The target is TsaB from Hellea sp., the type 1 dimerization subunit of the tRNA (adenosine(37)-N6)-threonylcarbamoyltransferase complex.

Target sequence: MFILGIDTTGDHCSAAIVNPEKTIAYNSEKIGRGHSERLPSMIAELIQGAGICIDDIKKISVCKGPGSFTGLRASLAFACGLALPNKLPVVGITSLRLWAHQVDPKGKKKIISVSDVRRGEFCWSAFFMGSELHPPITETAEAAKNSFINLKHDLLLQDQFVDVRIMARMSINLSPIEHPAKPLYSRAPDAKVSKSFMTQ

Starting minibinder: MSLDDWNHVVGKIVKYGDDIINLTMARKNGKLEMYAVVMSEDGEEIFTIDESNVEESVSKDGEYITAKLPDGREVDTEVIKL

Here is the predicted structure of the unmutated complex.
């Protein structure tokens, strides 16, 4: 059983092929140019170098943000397209959850994960015992810092590296229904909400 | 599932206005399947593309396809075999 992990949410184009025991293939390149162009060829190289074929991939894991808006959509579109012919499960993991898991896989610490989503705002959540304590909150950096003071925590992580090897292995035990490969919305839609009357 | 029953081809990511589009073509049990995944600010859309709406071309620089999507868009992209 091979799992493909991919990420283009940060300043790297990264992909890995793993099984439950080990990493089979891995590449991570810091991008001086568009990572959407590099992603397909990187994955083709990993599959060839691993001596497997595309049909040996049984699950895909993708980071769904927060992160580079263009980058995360590129990897999500690629992952979803790749999954369609074989109806592969695609697990989407938030940057916030992944960063906490990377430093505390057993979930023994209370961790705040924070992404700087620009325009003076942070998107953040908190984790303990493998659980997300609340849905991600987007608010001003000052409001977020006030929230951090009022929430007891052991660690605060901001804008960490995404390790697709850890992400892909983490995804083995995650449901694509509970963790769908859809973008994390860090901001509420603004003045065009009327079409949703939708707000019923 | 045998390798002889599969050919899998992916397009490079295409930007179409504010949308991100990825084309995927695969042959499963002799049957060709082609999809377009469109990521817009409103979400994702998946189109199944009929063979009659796909043209292939080959150059010294690579293999390309042009696909006409059901919504009328035409997408050109370089493709890579997996």
């Amino acid at each position: 059983m091979f799992i493909l992990g991919i990420d283009t949410t940060g300043d790297h184009c990264s992909a890995a092929i793993v099984n439950p025991e080990k990493t089979i293939a891995y590449n991570s390149e810091k991008i001086g140019r568009g990572h959407s162009e590099r992603l397909p060829s990187m994955i083709a190289e990993l599959i060839q170098g691993a001596g497997i074929c595309i049909d040996d991939i049984k699950k895909i894991s993708v980071c769904k943000g927060p992160g580079s808006f263009t980058g995360l959509r590129a990897s999500l579109a690629f992952a979803c397209g790749l999954a369609l012919p074989n109806k592969l499960p695609v697990v989407g993991i938030t940057s916030l959850r992944l960063w906490a898991h990377q430093v505390d896989p057993k979930g023994k610490k209370k961790i705040i994960s924070v992404s700087d989503v620009r325009r003076g705002e942070f998107c953040w959540s908190a984790f303990f015992m493998g659980s997300e304590l609340h849905p991600p909150i987007t608010e001003t950096a000052e409001a977020a810092k006030n929230s951090f003071i009022n929430l007891k925590h052991d660690l605060l992580l901001q804008d960490q590296f995404v390790d697709v090897r850890i992400m892909a292995r983490m995804s083995i035990n995650l449901s694509p229904i509970e963790h769908p490969a859809k973008p994390l919305y860090s901001r509420a839609p603004d003045a065009k909400v009327s079409k949703s009357f939708m707000t019923q | 599932m045998s390798l002889d029953d599969w050919n899998h081809v992916v397009g490079k990511i295409v930007k179409y206005g504010d949308d991100i589009i990825n084309l995927t073509m695969a042959r499963k049990n002799g049957k060709l399947e082609m999809y377009a995944v469109v990521m817009s600010e409103d979400g994702e859309e998946i189109f199944t593309i009929d063979e009659s709406n796909v043209e292939e071309s080959v150059s010294k620089d690579g293999e390309y396809i042009t696909a006409k999507l059901p919504d009328g868009r035409e997408v050109d992209t370089e493709v890579i075999k997996l």

Every structure and every effect on binding described here is a computed prediction, not a measurement.

Does E44M make this binder stickier to the target? The binder's Glu44, on strand 5, only grazes the target's Cys80 and Lys182. Yes, the mutant is predicted to be stickier. Met44 settles against Cys80, although the binder's Val37 loses that contact and its Ile13 leaves the target's Ser36. A flexible, nonpolar side chain probably suits the cysteine better than a carboxylate does. This mutant becomes the incumbent, the best design so far and the base for further edits.

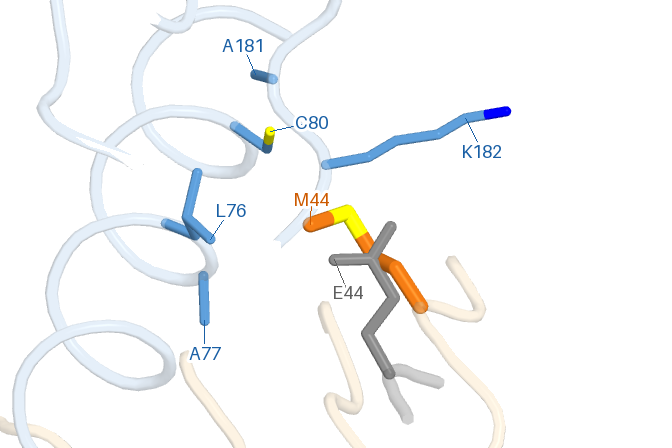
E44M near target Leu76, Cys80 and Lys182, with the old side chain gray, the new one orange and target residues blue. Throughout, dashed lines are the polar contacts of just the one model drawn; some don't hold up in repeat predictions, and the text doesn't count them.

Does K28R/V37I/L82K favour binding or disfavour it? In the incumbent, Lys28 on strand 3 rests on target Pro85, Val37 on strand 4 meets target Ala77, and the terminal Leu82 lies against target Ala44 and Ile54. The prediction strongly disfavours it, so the incumbent stays. Ile37 adds a contact with target Gly81, but Arg28 sits near the like charge of target Lys87, and Lys82 hardly reaches Ile54. Repulsion and lost hydrophobic packing are both plausible causes, though the edits cannot be judged separately.

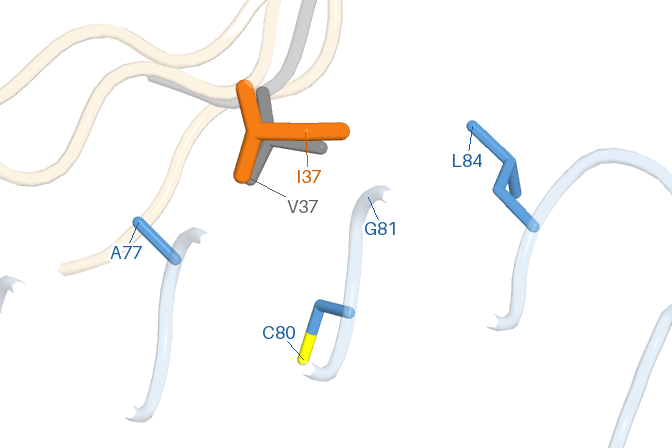
V37I beside target Ala77, Cys80, Gly81 and Leu84.

What's the verdict on H8F/E41K/I80V? The binder's His8, on strand 1, touches the target's Ile54, Leu82 and Pro85. Its loop residue Glu41 skims target Tyr185, Pro189 and Lys192, and its Ile80, on strand 8, leans on target Pro40. The verdict is favourable: predicted binding improves, and all three edits join E44M in the incumbent.

Phe8 and Val80 keep the same partners, while Lys41 has no lasting one. The binder's Ile13 also picks up target Phe78, and its Leu82 picks up target Ile43. Phenylalanine plausibly matches that nonpolar patch better than histidine, but the credit belongs to the set.

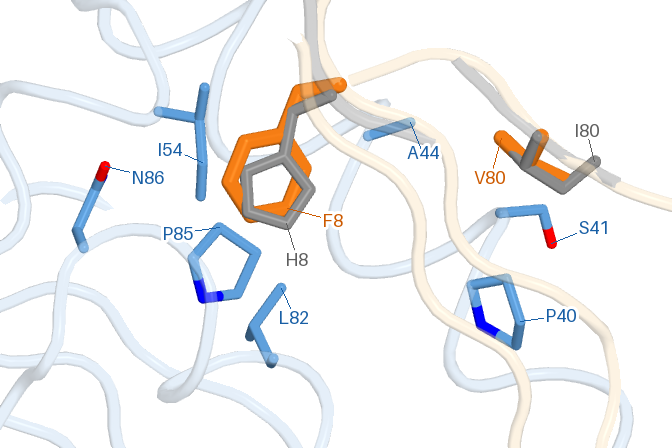
H8F and I80V with target residues including Pro40, Ile54, Leu82 and Pro85.

How would binding shift if the binder took on W6Y? Its loop residue Trp6 touched target Asp55 and Pro85 in the starting design, but has no persistent partner in the incumbent. Predicted binding would probably not shift, and the edit is dropped. Tyr6 also stays clear of the target, which may be why either ring will do.

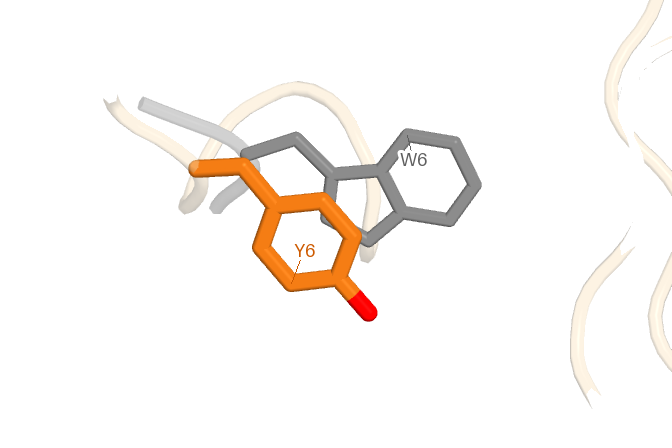
W6Y, with no target residue near enough to draw.

How does N22V/I46V/I49V rate as a modification? The binder's Asn22, on strand 3, sits against target Ala77 and Phe78. On strand 5, its Ile46 meets target Leu84, while Ile49 is off the interface. The mutant is most likely neutral for predicted binding and is not kept. Val22 and Val46 retain the old contacts, Val46 adds target Phe197, and Val49 remains uninvolved. Elsewhere, binder Ile13 gains target Ser36, while binder Val10 and Leu82 lose target Pro40 and Ile43, respectively. These small exchanges may simply cancel.

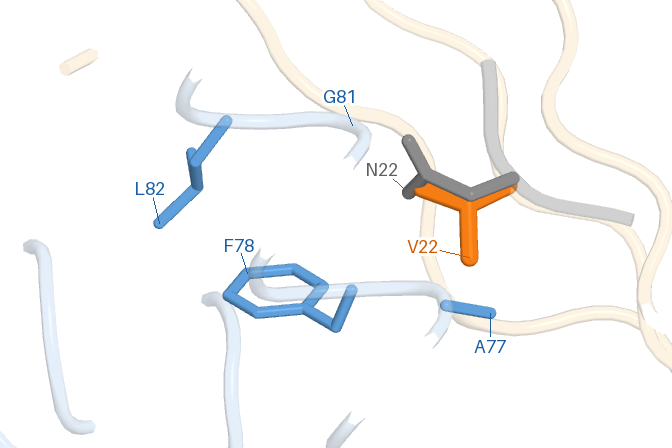
N22V beside target Ala77, Phe78, Gly81 and Leu82.

Does N22G/Y35F/L82V sacrifice binding strength? Binder Asn22 touches target Ala77 and Phe78, binder Tyr35 on strand 4 covers target Leu84 and Pro85, and binder Leu82 nestles among target Ile43, Ala44 and Ile54. Yes, a great deal of predicted strength is sacrificed, and the incumbent stands.

Phe35 keeps both partners, but Gly22 only brushes Ala77 and Val82 no longer reaches Ile43. The binder shifts on the target, bringing its Glu45 against target Lys192. Removing side-chain bulk at two contact points may loosen the fit, and glycine tends to destabilize strands, but no single edit can be blamed.

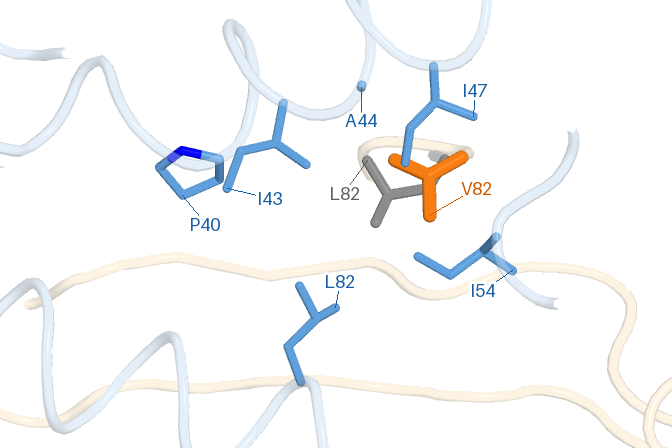
L82V on the binder, among target residues including Ile43, Ala44 and Ile54.

Does G17D/S59T/E78Q make the binder stickier? Its Gly17, Ser59 and Glu78 lie on strands 2, 6 and 8, and none holds on to the target. No, it is modelled as about equally sticky, so the edits are left behind. The replacements make no stable contacts either, which probably explains the indifference.

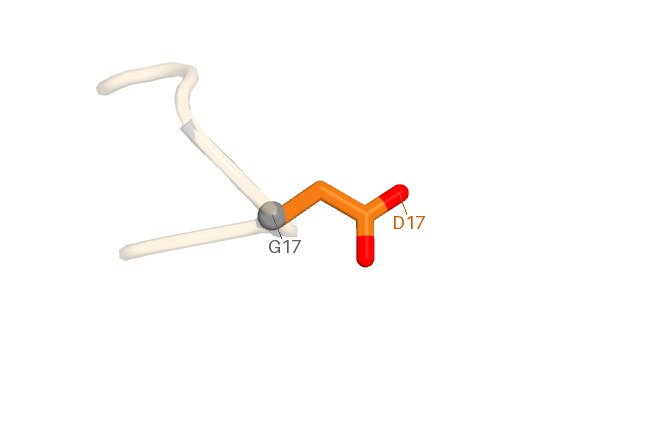
G17D, with the old binder overlaid on the new pose and no target residue within drawing range.

Does S2K favour binding or disfavour it? Ser2 sits in the binder's opening loop without a regular partner on the target. Neither, the prediction suggests, and the incumbent is unchanged. Lys2 finds no partner either, so its positive charge seems to have nothing to act on.

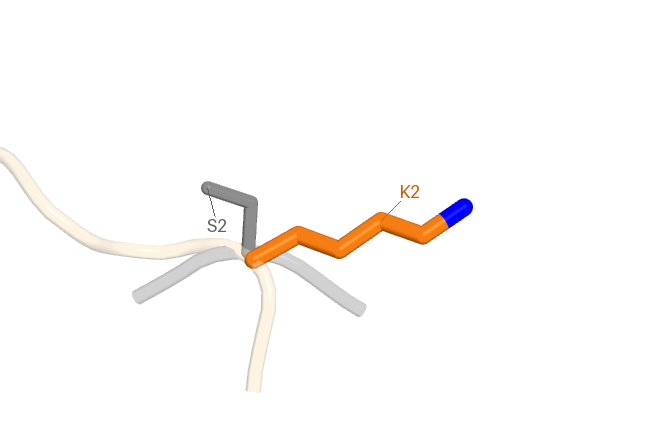
S2K, with no target residue close enough to show.

What's the verdict on N22V by itself? The binder's Asn22 lies against target Ala77 and Phe78. The verdict is neutral: computed binding is essentially unchanged, and asparagine stays. Val22 touches the same pair, while binder Ile13 gains target Ser36 and binder Val10 loses target Pro40. A nonpolar residue might look like an upgrade beside alanine and phenylalanine, but asparagine apparently covers this spot just as well.

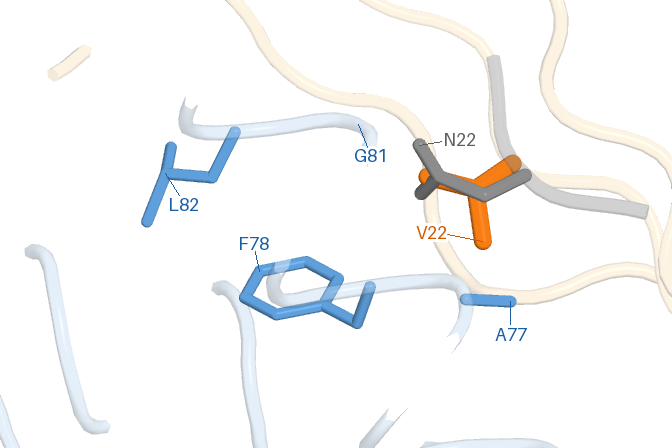
N22V with the target's Ala77, Phe78, Gly81 and Leu82 around it.

How would binding shift with M39R? The binder's Met39, on strand 4, presses against target Arg73 and Leu76 and makes a backbone hydrogen bond to Arg73. Binding is predicted to weaken, so methionine stays.

Arg39 keeps the hydrogen bond and the packing with Arg73, but trades Leu76 for target Pro183. Binder Val37 and Ile46 gain target Cys80, while binder Asn22 loses target Ala77. The site probably fits methionine better than a larger side chain, and this one also brings a positive charge next to the target's own arginine.

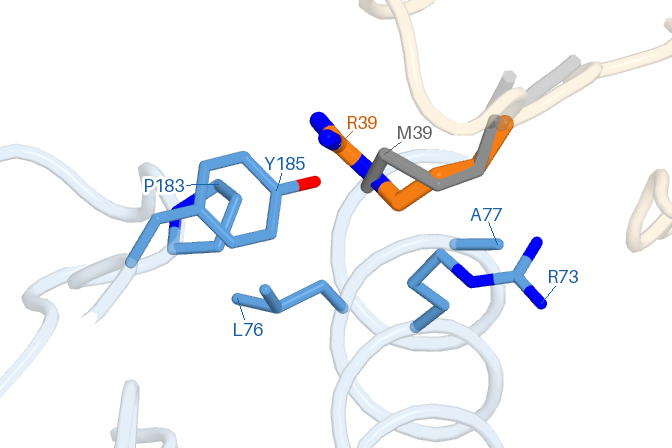
M39R near target Arg73, Leu76, Ala77, Pro183 and Tyr185.

How does E55S rate? The binder's Glu55, on strand 6, makes no sustained contact with the target. The edit is most likely neutral for modelled binding and is not adopted. Ser55 is equally detached, suggesting that this negative charge matters little to the interface.

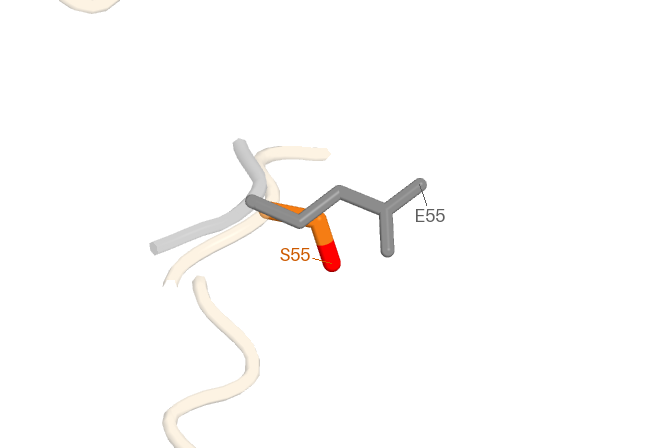
E55S, with no target residue nearby to draw.

Does E45T sacrifice binding strength? The binder's Glu45 lies on strand 5 between two contact residues, Met44 and Ile46, yet has no firm contact of its own. No, predicted strength is preserved, though without a gain the incumbent remains. Thr45 does not engage the target either. Side chains alternate faces along a strand, so this one probably points away from the patch its neighbours touch.

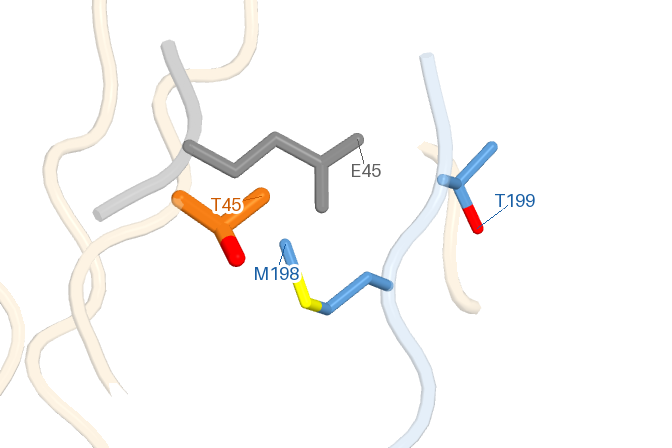
E45T with target Met198 and Thr199.

Does V37Y make the binder stickier? In the incumbent, Val37 on strand 4 rests on target Ala77 alone. No, it is expected to be about equally sticky, and valine is retained. Tyr37 spreads over target Ala77, Cys80, Gly81 and Leu84, but the surrounding contacts rearrange. Binder Ile13 and Ile20 lose target Ala74, target Ala77 exchanges binder Asn22 for Ile13 and Met39, and binder Val10 gains target Leu82. There seems to be room for a ring, with its extra reach perhaps offset by the losses nearby.

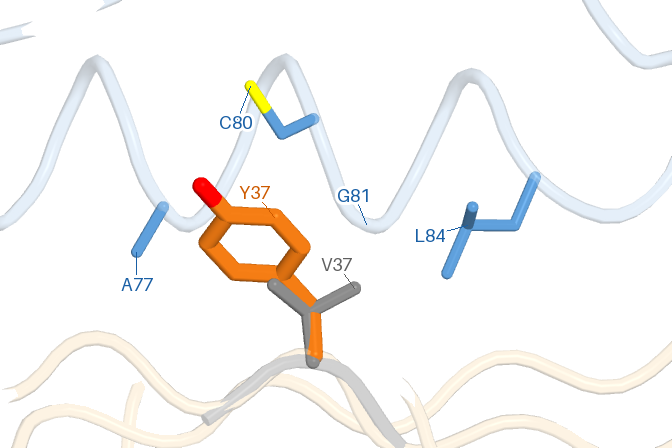
V37Y beside target Ala77, Cys80, Gly81 and Leu84.

Does N22E favour binding or disfavour it? Here a negative charge replaces binder Asn22, the neighbour of target Ala77 and Phe78. Neither, it seems from the prediction, so the edit is set aside. Glu22 keeps both contacts. Since asparagine, valine and glutamate fare alike, this position may only need a side chain to lie against the target helix, whatever its polarity.

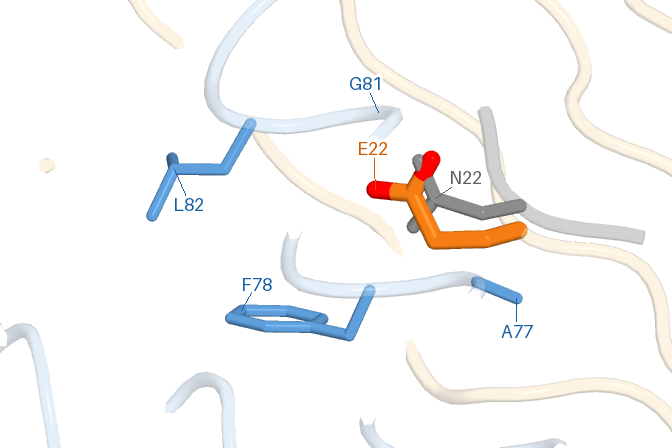
N22E near target Ala77, Phe78, Gly81 and Leu82.

What's the verdict on M39W/T77N/K81Y? Binder Met39 contacts target Arg73 and Leu76. On strand 8, binder Thr77 has no settled partner, and binder Lys81 just skims target Ala44. The verdict is unfavourable, with far weaker predicted binding, and the incumbent holds.

Trp39 keeps both contacts and the backbone hydrogen bond to Arg73, and adds target Pro183. Asn77 and Tyr81 engage no more than their predecessors. Binder Ile13 gains target Ser36, while binder Val10 and Leu82 lose target Pro40 and Ile43, but the neutral N22V/I46V/I49V showed those same changes. The contacts therefore do not explain so large a drop. Tryptophan may be too bulky here, though the other edits could contribute.

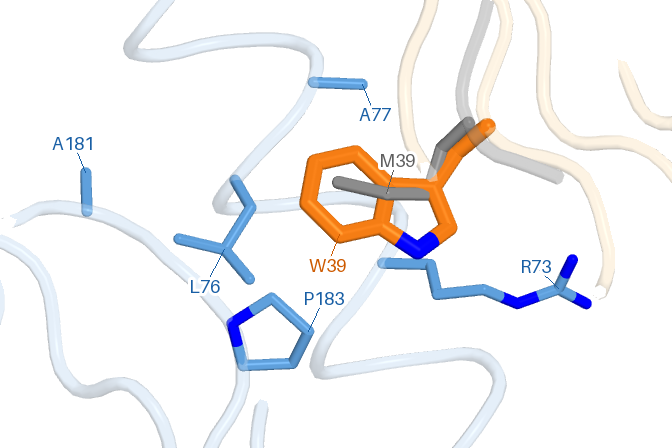
M39W among target Arg73, Leu76, Ala77, Ala181 and Pro183.

The best design overall carries H8F/E41K/E44M/I80V. It is predicted to bind far better than the start, with a confidently modelled interface.

Final sequence: MSLDDWNFVVGKIVKYGDDIINLTMARKNGKLEMYAVVMSKDGMEIFTIDESNVEESVSKDGEYITAKLPDGREVDTEVVKL

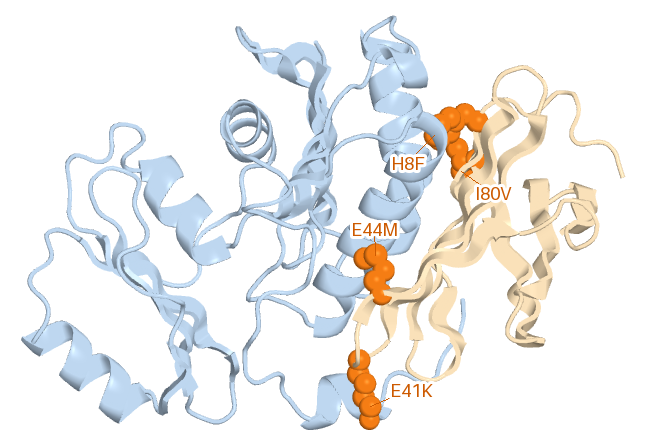
The final complex, with the target pale blue, the binder pale orange and side chains that differ from the start as orange spheres.

For this target, the predictions favour a sheet that lays mostly nonpolar side chains along the helix running through Arg73 to Asn86. The clearest single gain is methionine at binder position 44, against target Cys80. Phenylalanine at position 8, part of a successful set, meets target Ile54, Leu82 and Pro85. Binder Val10, Ile13 and Ile20 cover the region of target Ala74 and Phe78, while binder Ala26, Tyr35 and Ile46 cover that of Leu84 and Pro85. At the binder's tail, Val80 meets target Pro40, and Leu82 reaches target Ile43, Ala44 and Ile54. Hydrogen bonds complete the fit: backbone bonds from binder Asp18 and Met39 to target Arg73, binder Thr24 to the backbone of target Gly81, and binder Lys28 to target Asn86.

The predictions tolerate valine or glutamate at binder position 22 and tyrosine at 37, and show no gain from mutants edited only away from the interface. They favour keeping methionine at 39 and avoiding arginine there. Tryptophan at 39, glycine at 22, arginine at 28, and lysine or valine at 82 also call for caution, although each appeared only alongside other edits when predicted binding fell sharply.